The target is an HTH crp-type domain-containing protein from Gammaproteobacteria bacterium.

Target sequence: MLAASRKLTADVKSLALQDVYGRVANVLMDLAEERGDGTLFIPEKLTQQDIADRVGASREMVARILKDLTIGEYIRFEGRHIVINTRLPAKY

Starting nanobody, numbered sequentially along the chain: EVQLQASGGGLVQAGGSLRLSCAASRSIRRLFGMGWYRQAPGKQRELVASIFIGGTTDYPDSVKGRFAISRDNAENTVYLQMNSLKPEDTAVYYCNTFTPGGKSFWGQGTQVTVSS

Here is the predicted structure of the unmutated complex.
């Protein structure tokens, strides 16, 4: 069973980028607190490893996802804190 | 409400190409991610391409190197370029969007038929 488990983990990683991406985004949204300027601030100083542990992914994959979110201007960093730049509209 | 319209399907010979379009009724500039799925008769719907807000793309091995997803935020449209088509690519193709809040929006499907 353990050998099959390792094989499934590799396959899930290659097929599951969307799932890990979603789990990372959900962790950030769950931890964020609204500031008076309308942005969402994460008071916890999260490391890439902290996020990886929570979502069940490698630190390297989390780093790539955070880079994509930054390039897309969904998040930015203020020191060691992540700030979410954009809220989704209540009605899309 | 967000409405998605998939189009561009049709009948094509094996080895040929098609370009699918997914037009959105609202801006897609800040969408968390968009994807293309397909469903062949008797099969479950499967993901064949994803594009995320920062431009990262992902594909399963079955289509990697043959399919390319892209996004045109000015036209509120996501494309799927399908090259080197095979009969096993025959399916109804669907696009969707997803948001960080967990909402998913799905378009109508477009039929792709690849003859040998």
């Amino acid at each position: 069973m353990l050998a099959a488990s390792r094989k499934l983990t590799a396959d899930v990683k290659s097929l599951a980028l969307q799932d890990v991406y979603g789990r990372v985004a959900n962790v950030l949204m769950d931890l964020a607190e609204e500031r008076g300027d309308g942005t969402l601030f994460i008071p916890e100083k999260l490391t890439q490893q902290d996020i990886a542990d929570r979502v069940g992914a490698s630190r390297e994959m989390v780093a790539r996802i955070l880079k994509d979110l930054t390039i897309g201007e969904y998040i930015r960093f203020e020191g060691r804190h992540i700030v979410i730049n954009t809220r989704l509209p209540a009605k899309y | 409400e967000v409405q998605l319209q998939a189009s561009g399907g049709g009948l094509v010979q094996a080895g040929g190409s098609l370009r699918l379009s997914c037009a959105a009724s609202r801006s897609i500039r800040r969408l968390f991610g968009m994807g293309w799925y397909r469903q062949a008769p008797g099969k479950q719907r499967e993901l064949v391409a994803s594009i995320f807000i920062g431009g990262t793309t992902d594909y399963p091995d079955s289509v990697k190197g043959r399919f390319a997803i892209s996004r045109d935020n000015a036209e509120n449209t996501v494309y799927l370029q399908m090259n080197s088509l095979k009969p096993e690519d025959t399916a109804v193709y669907y696009c969707n969007t997803f948001t960080p809040g967990g909402k998913s929006f799905w378009g109508q499907g477009t039929q792709v038929t690849v003859s040998s």

Every structure and binding effect here comes from computational prediction rather than measurement.

## Methionine at 31

The nanobody's Leu31, in CDR1, rests against the target's Tyr92. What does L31M do?

It brings a predicted gain, and this mutant becomes the current lead. Met31 keeps the contact, while the binder's Phe32 adds a backbone hydrogen bond to Tyr92 and its Thr97 also meets that residue. Unbranched, flexible methionine may let the tyrosine settle in better.

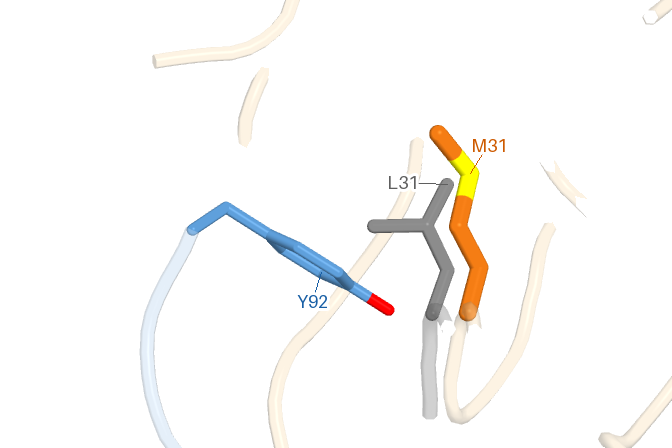
L31M beside target Tyr92, with the old side chain gray, the new one orange and the target blue. Dashes in these pictures mark polar contacts in a single prediction; the text goes by what most predictions agree on, which may be fewer bonds.

## A charge in CDR3

Binder Phe98 lies against target Gln18. Does F98R suit this polar neighbor?

The predicted loss is large. Arg98 instead hydrogen-bonds to the backbone of target Lys91 and Tyr92, the binder shifts, and its Val2 and Met31 leave Tyr92. The new bonds apparently cannot repay the lost packing.

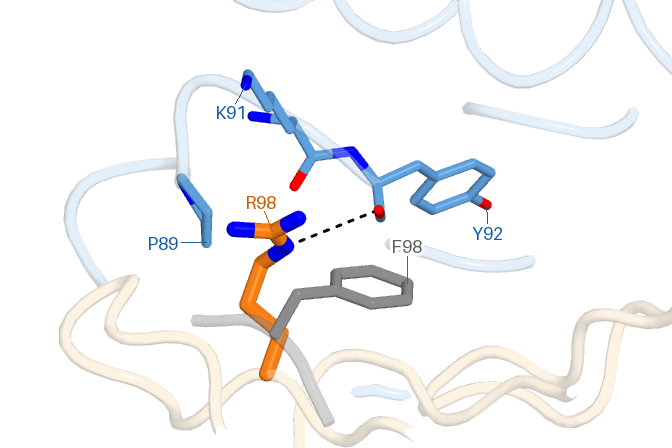
F98R near target Pro89, Lys91 and Tyr92, with the old binder overlaid on the new pose.

## Isoleucine at 56

Thr56 in CDR2 touches target Asp68 and hydrogen-bonds to it through both backbone and side chain. How does T56I fare?

It is predicted to bind much more weakly. Ile56 contacts target Leu17 and Arg64 but gives up Asp68, suggesting that threonine's hydroxyl helps anchor the loop to the carboxylate.

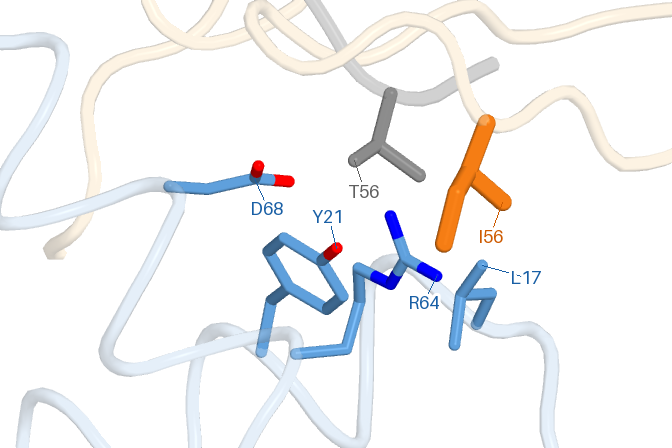
T56I among target Leu17, Tyr21, Arg64 and Asp68.

## Two swaps in CDR2

Binder Phe52 covers target Leu17, Gln18 and Tyr21, and binder Asp58 also meets Leu17. What happens with F52L/D58T?

The pair is computed to be highly unfavorable, and no reliable binding arrangement emerges. Leucine may be too small to replace the ring, though either swap could be responsible.

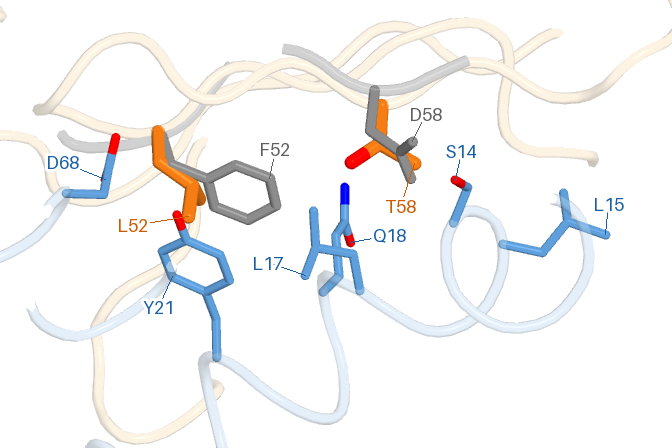
F52L/D58T overlaid on the earlier pose, near target Leu17, Gln18 and Tyr21.

## Aspartate at 54

The backbone of Gly54 in CDR2 hydrogen-bonds to target Asp68. What follows from G54D?

This mutant is a far poorer predicted binder and cannot be placed with confidence. The two aspartates may repel each other, or the turn may need glycine's flexibility.

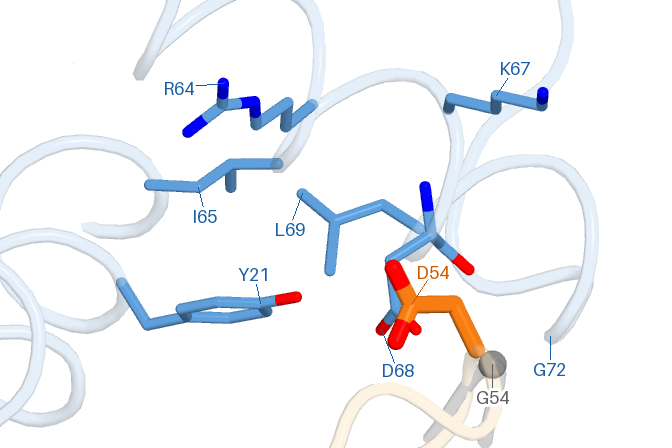
G54D overlaid on the earlier pose, near target Arg64, Lys67 and Asp68.

## Positions 58 and 100

Binder Asp58 touches target Leu17, while Pro100 in CDR3 only grazes target Gly22, Ala25, Asn26 and Tyr74. Does D58E/P100L help?

No, it gives a large predicted loss. Glu58 keeps Leu17, and Leu100 reaches target Ala25, Met29 and Tyr74. Target Tyr92 gains a hydrogen bond from binder Arg26 but loses binder Thr97. These contacts do not explain so large a drop.

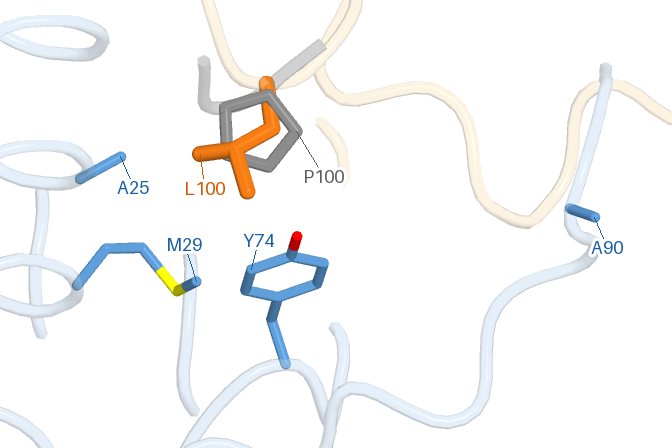
P100L beside target Ala25, Met29, Tyr74 and Ala90.

## Neighbors in CDR3

Next to the lightly engaged Pro100, binder Gly101 brushes target Asn26. What about enlarging both with P100L/G101Y?

That is predicted to be strongly deleterious. Leu100 meets target Ala25, Leu69 and Tyr74, but Tyr101 finds no lasting partner. The binder moves and its Phe32 loses Ala25, perhaps because the bulkier loop displaces it.

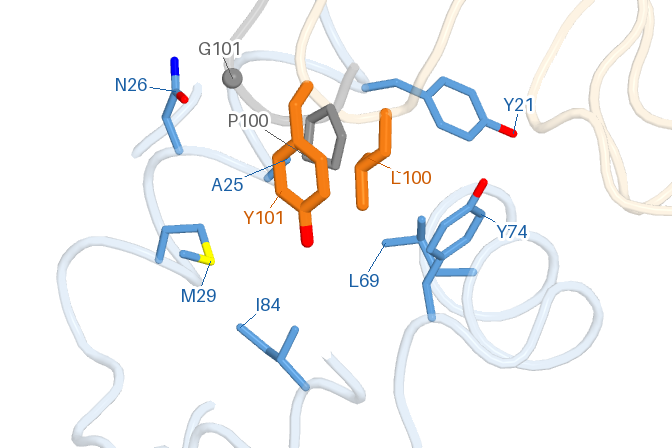
P100L/G101Y near target Ala25, Asn26, Leu69 and Tyr74.

## Positions 31 and 53

Binder Met31 touches target Tyr92, and Ile53 in CDR2 sits on target Leu69, Gly72 and Tyr74. How does M31L/I53H compare with the current lead?

Predicted binding is much weaker, with no dependable pose. Polar histidine may suit that largely nonpolar patch poorly, but the mutant also undoes the earlier methionine gain.

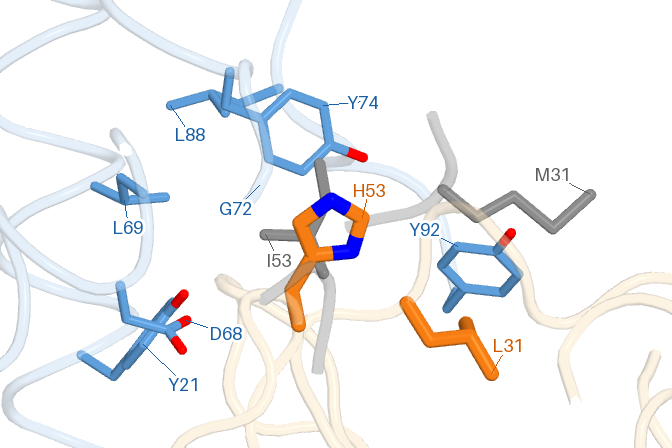
M31L/I53H with target Leu69, Gly72, Tyr74 and Tyr92.

## Positions 30 and 100

In the current lead, Arg30 of CDR1 leans on target Leu88, and Pro100 skims the surface around target Ala25. What does R30N/P100V bring?

A large loss is predicted. Asn30 keeps Leu88 and adds a backbone hydrogen bond to target Tyr92, while Val100 makes only glancing contact. Binder Val2, Met31 and Phe32 all lose interactions with Tyr92, which may account for the result.

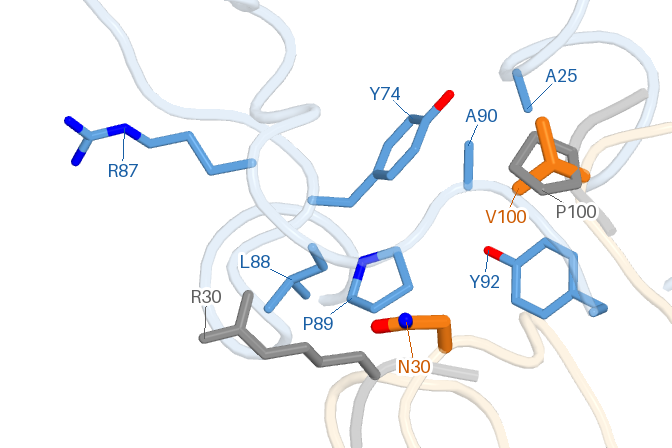
R30N/P100V near target Ala25, Tyr74, Leu88 and Tyr92.

## Neighbors in CDR1

Binder Arg30 and Met31 contact target Leu88 and Tyr92, respectively. What if both change, in R30N/M31I?

The result is a poorer predicted binder. Asn30 only brushes target Pro89, Ile31 has no stable contact, and binder Thr97 loses Tyr92. Isoleucine, branched close to the backbone, may lack the reach needed here.

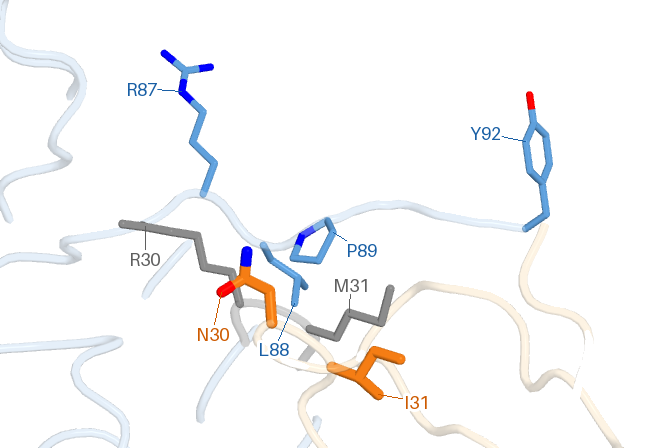
R30N/M31I near target Leu88, Pro89 and Tyr92.

## A ring at 31

Binder Met31 lies against the aromatic Tyr92 of the target. Would M31Y give it a better partner?

The swap is computed to be very unfavorable. Tyr31 makes no consistent contact, the binder shifts, and its Val2 and Phe32 lose interactions with Tyr92. A rigid ring probably fits poorly where methionine can bend.

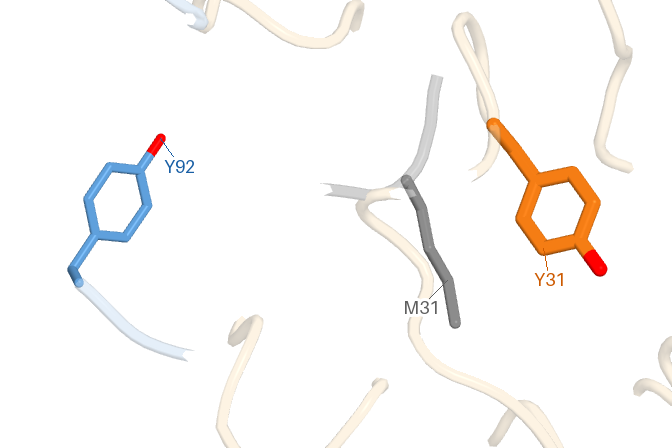
M31Y with target Tyr92.

## Positions 50 and 52

Binder Ser50 hydrogen-bonds to target Gln18, which binder Phe52 covers along with target Leu17 and Tyr21. What is the effect of S50Y/F52H?

It is predicted to be severely deleterious, leaving the binder's placement uncertain. Tyrosine could crowd the site, or histidine could weaken the nonpolar packing; this pair cannot separate the two.

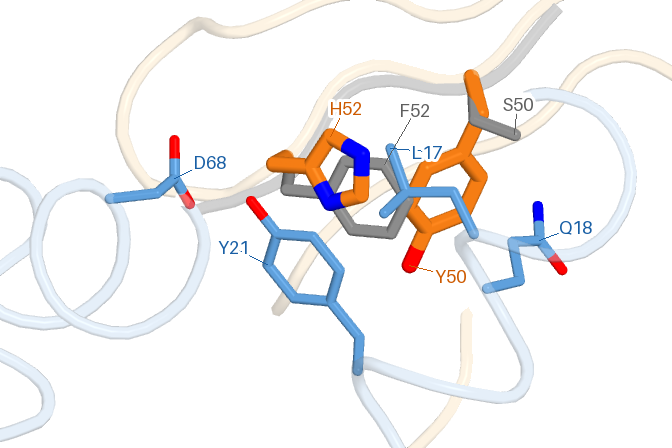
S50Y/F52H overlaid on the earlier pose, near target Leu17, Gln18 and Tyr21.

## Positions 29 and 97

Arg29 in CDR1 forms a salt bridge with target Glu73, and Thr97 in CDR3 touches target Tyr92. How does R29I/T97N do?

It is predicted to bind far more weakly, without a trustworthy pose. Isoleucine cannot keep the salt bridge and asparagine may pack less well on tyrosine, so both could contribute.

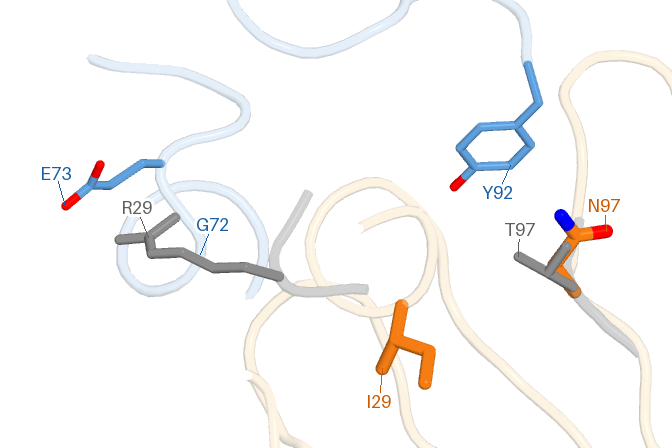
R29I/T97N overlaid on the earlier pose, near target Gly72, Glu73 and Tyr92.

## Isoleucine at 31

What happens when M31I alone replaces the binder methionine that meets target Tyr92?

The predicted loss is large, more marked than it was alongside R30N. Ile31 holds no contact, and the binder repositions, with its Phe32 gaining target Asp68 but losing target Ala25 and the bond to Tyr92. Shape seems to matter here beyond hydrophobicity.

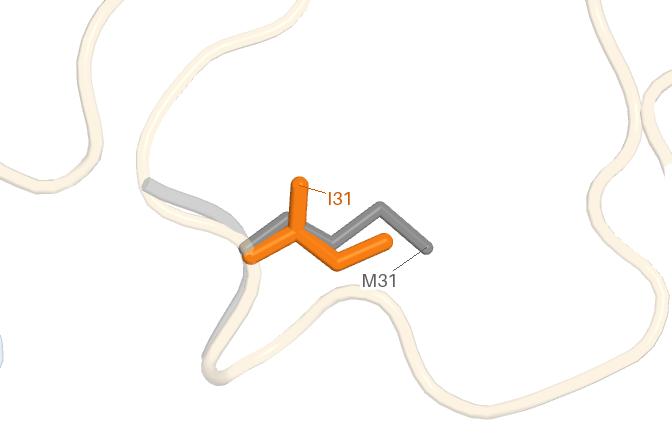
M31I with the old binder overlaid on the new pose and no target residue near enough to draw.

## Positions 59 and 100

Tyr59 in CDR2 has no persistent target contact, and binder Pro100 only grazes target Gly22, Ala25, Asn26 and Tyr74. What comes of Y59I/P100V?

This mutant is predicted to bind more tightly and becomes the current lead, retaining Met31. Ile59 stays off the target, while Val100 packs against target Ala25 and Leu88. Binder Phe32 also gains Leu88, although binder Ser50 and Ile53 lose their respective links to target Gln18 and Leu69.

Valine plausibly fills a small nonpolar gap. Yet it accompanied a large predicted loss with R30N, and neither swap here is tested alone, so the credit stays with the pair.

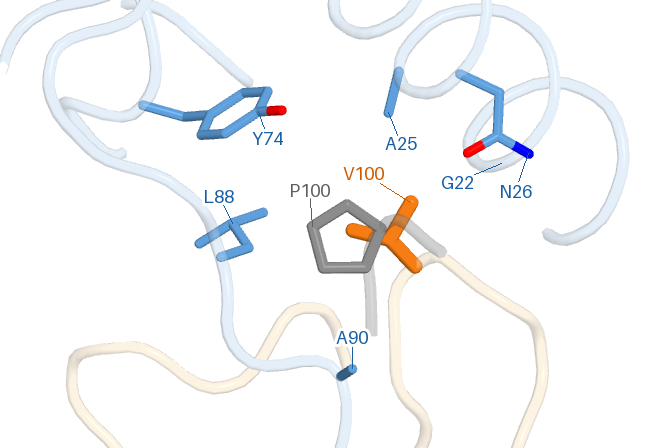
P100V among target Gly22, Ala25, Tyr74 and Leu88.

## Positions 32 and 54

Binder Phe32 now contacts target Tyr21, Gly22, Ala25 and Leu88, with a backbone hydrogen bond to Tyr92. Binder Gly54 bonds to target Asp68. Is F32W/G54I beneficial?

It is computed to be strongly unfavorable, and no convincing complex forms. Both swaps add bulk, so crowding at either site is a reasonable guess.

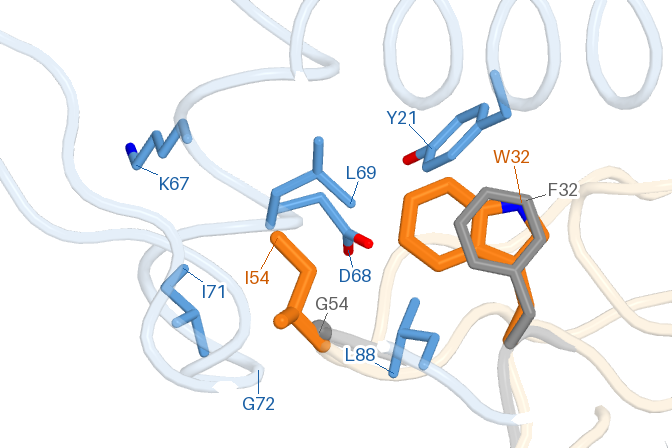
F32W/G54I overlaid on the earlier pose, near target Tyr21, Asp68 and Leu88.

## Leucine at 32

The ring of binder Phe32 spans target Tyr21, Gly22, Ala25 and Leu88. What does a smaller side chain do, in F32L?

It makes a much poorer predicted binder. Leu32 merely skims target Ala25, Leu69 and Tyr74, and as the binder shifts, its Val2 and Arg26 leave target Tyr92. The broad ring likely helps seat the whole interface.

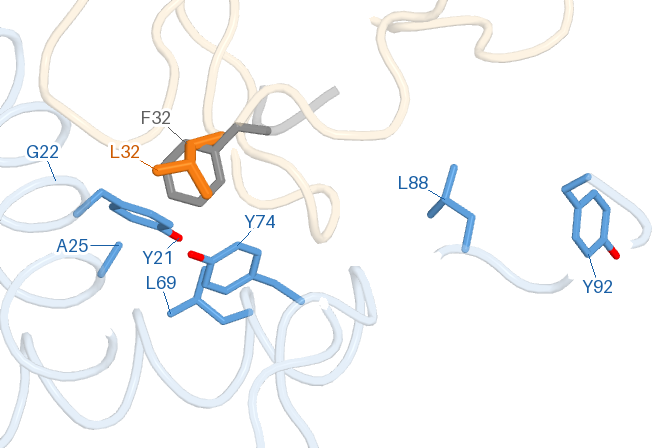
F32L among target Tyr21, Ala25, Tyr74 and Leu88.

## Leucine at 31

Binder Met31 still rests on target Tyr92. How does the current lead respond to M31L, which restores the starting residue?

It shows a large predicted loss. Leu31 still touches Tyr92, but binder Val2, Phe32 and Phe98 lose their backbone hydrogen bonds to it. As with the first mutant, methionine appears to help the surrounding residues engage the tyrosine.

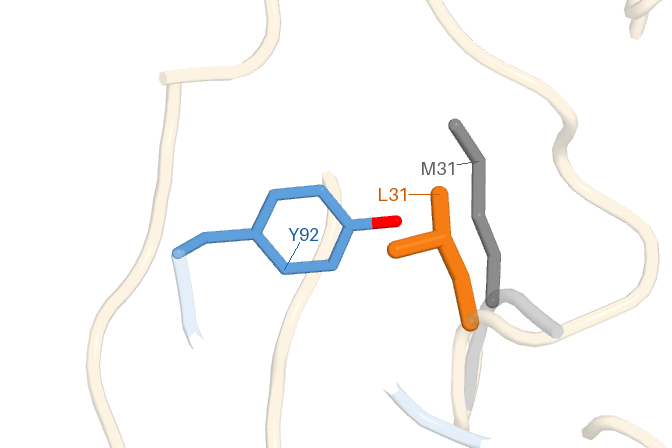
M31L beside target Tyr92.

## What this target wants

The best design carries L31M/Y59I/P100V and is a far better predicted binder than the starting nanobody, with a confidently modelled interface.

Final sequence: EVQLQASGGGLVQAGGSLRLSCAASRSIRRMFGMGWYRQAPGKQRELVASIFIGGTTDIPDSVKGRFAISRDNAENTVYLQMNSLKPEDTAVYYCNTFTVGGKSFWGQGTQVTVSS

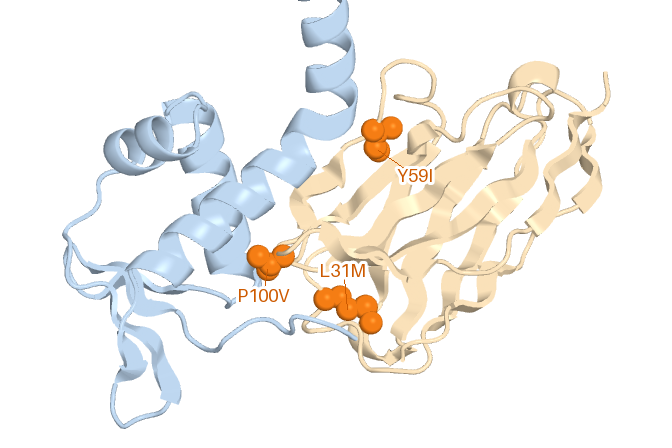
The final complex, with the target pale blue, the binder pale orange and the side chains changed by L31M/Y59I/P100V as orange spheres.

The predictions favor a binder that surrounds target Tyr92, here with Val2, Arg26, Met31, Thr97, Thr99 and Phe105, backed by backbone hydrogen bonds. At binder position 31, flexible methionine is preferred over leucine, isoleucine and tyrosine.

Along the target helix from Leu17 to Ala25, they favor phenylalanine at binder position 32 and, judging only from paired swaps, phenylalanine at 52 and a compact valine at 100 together with Ile59. Target Asp68 is best served by the binder's Gly54, Gly55 and Thr56, which offer backbone hydrogen bonds and a hydroxyl.

The clearest things to avoid are aspartate at 54, isoleucine at 56, leucine at 32 and arginine at 98. More generally, a new contact is not expected to pay off when it loosens the hold on target Tyr92 or Asp68.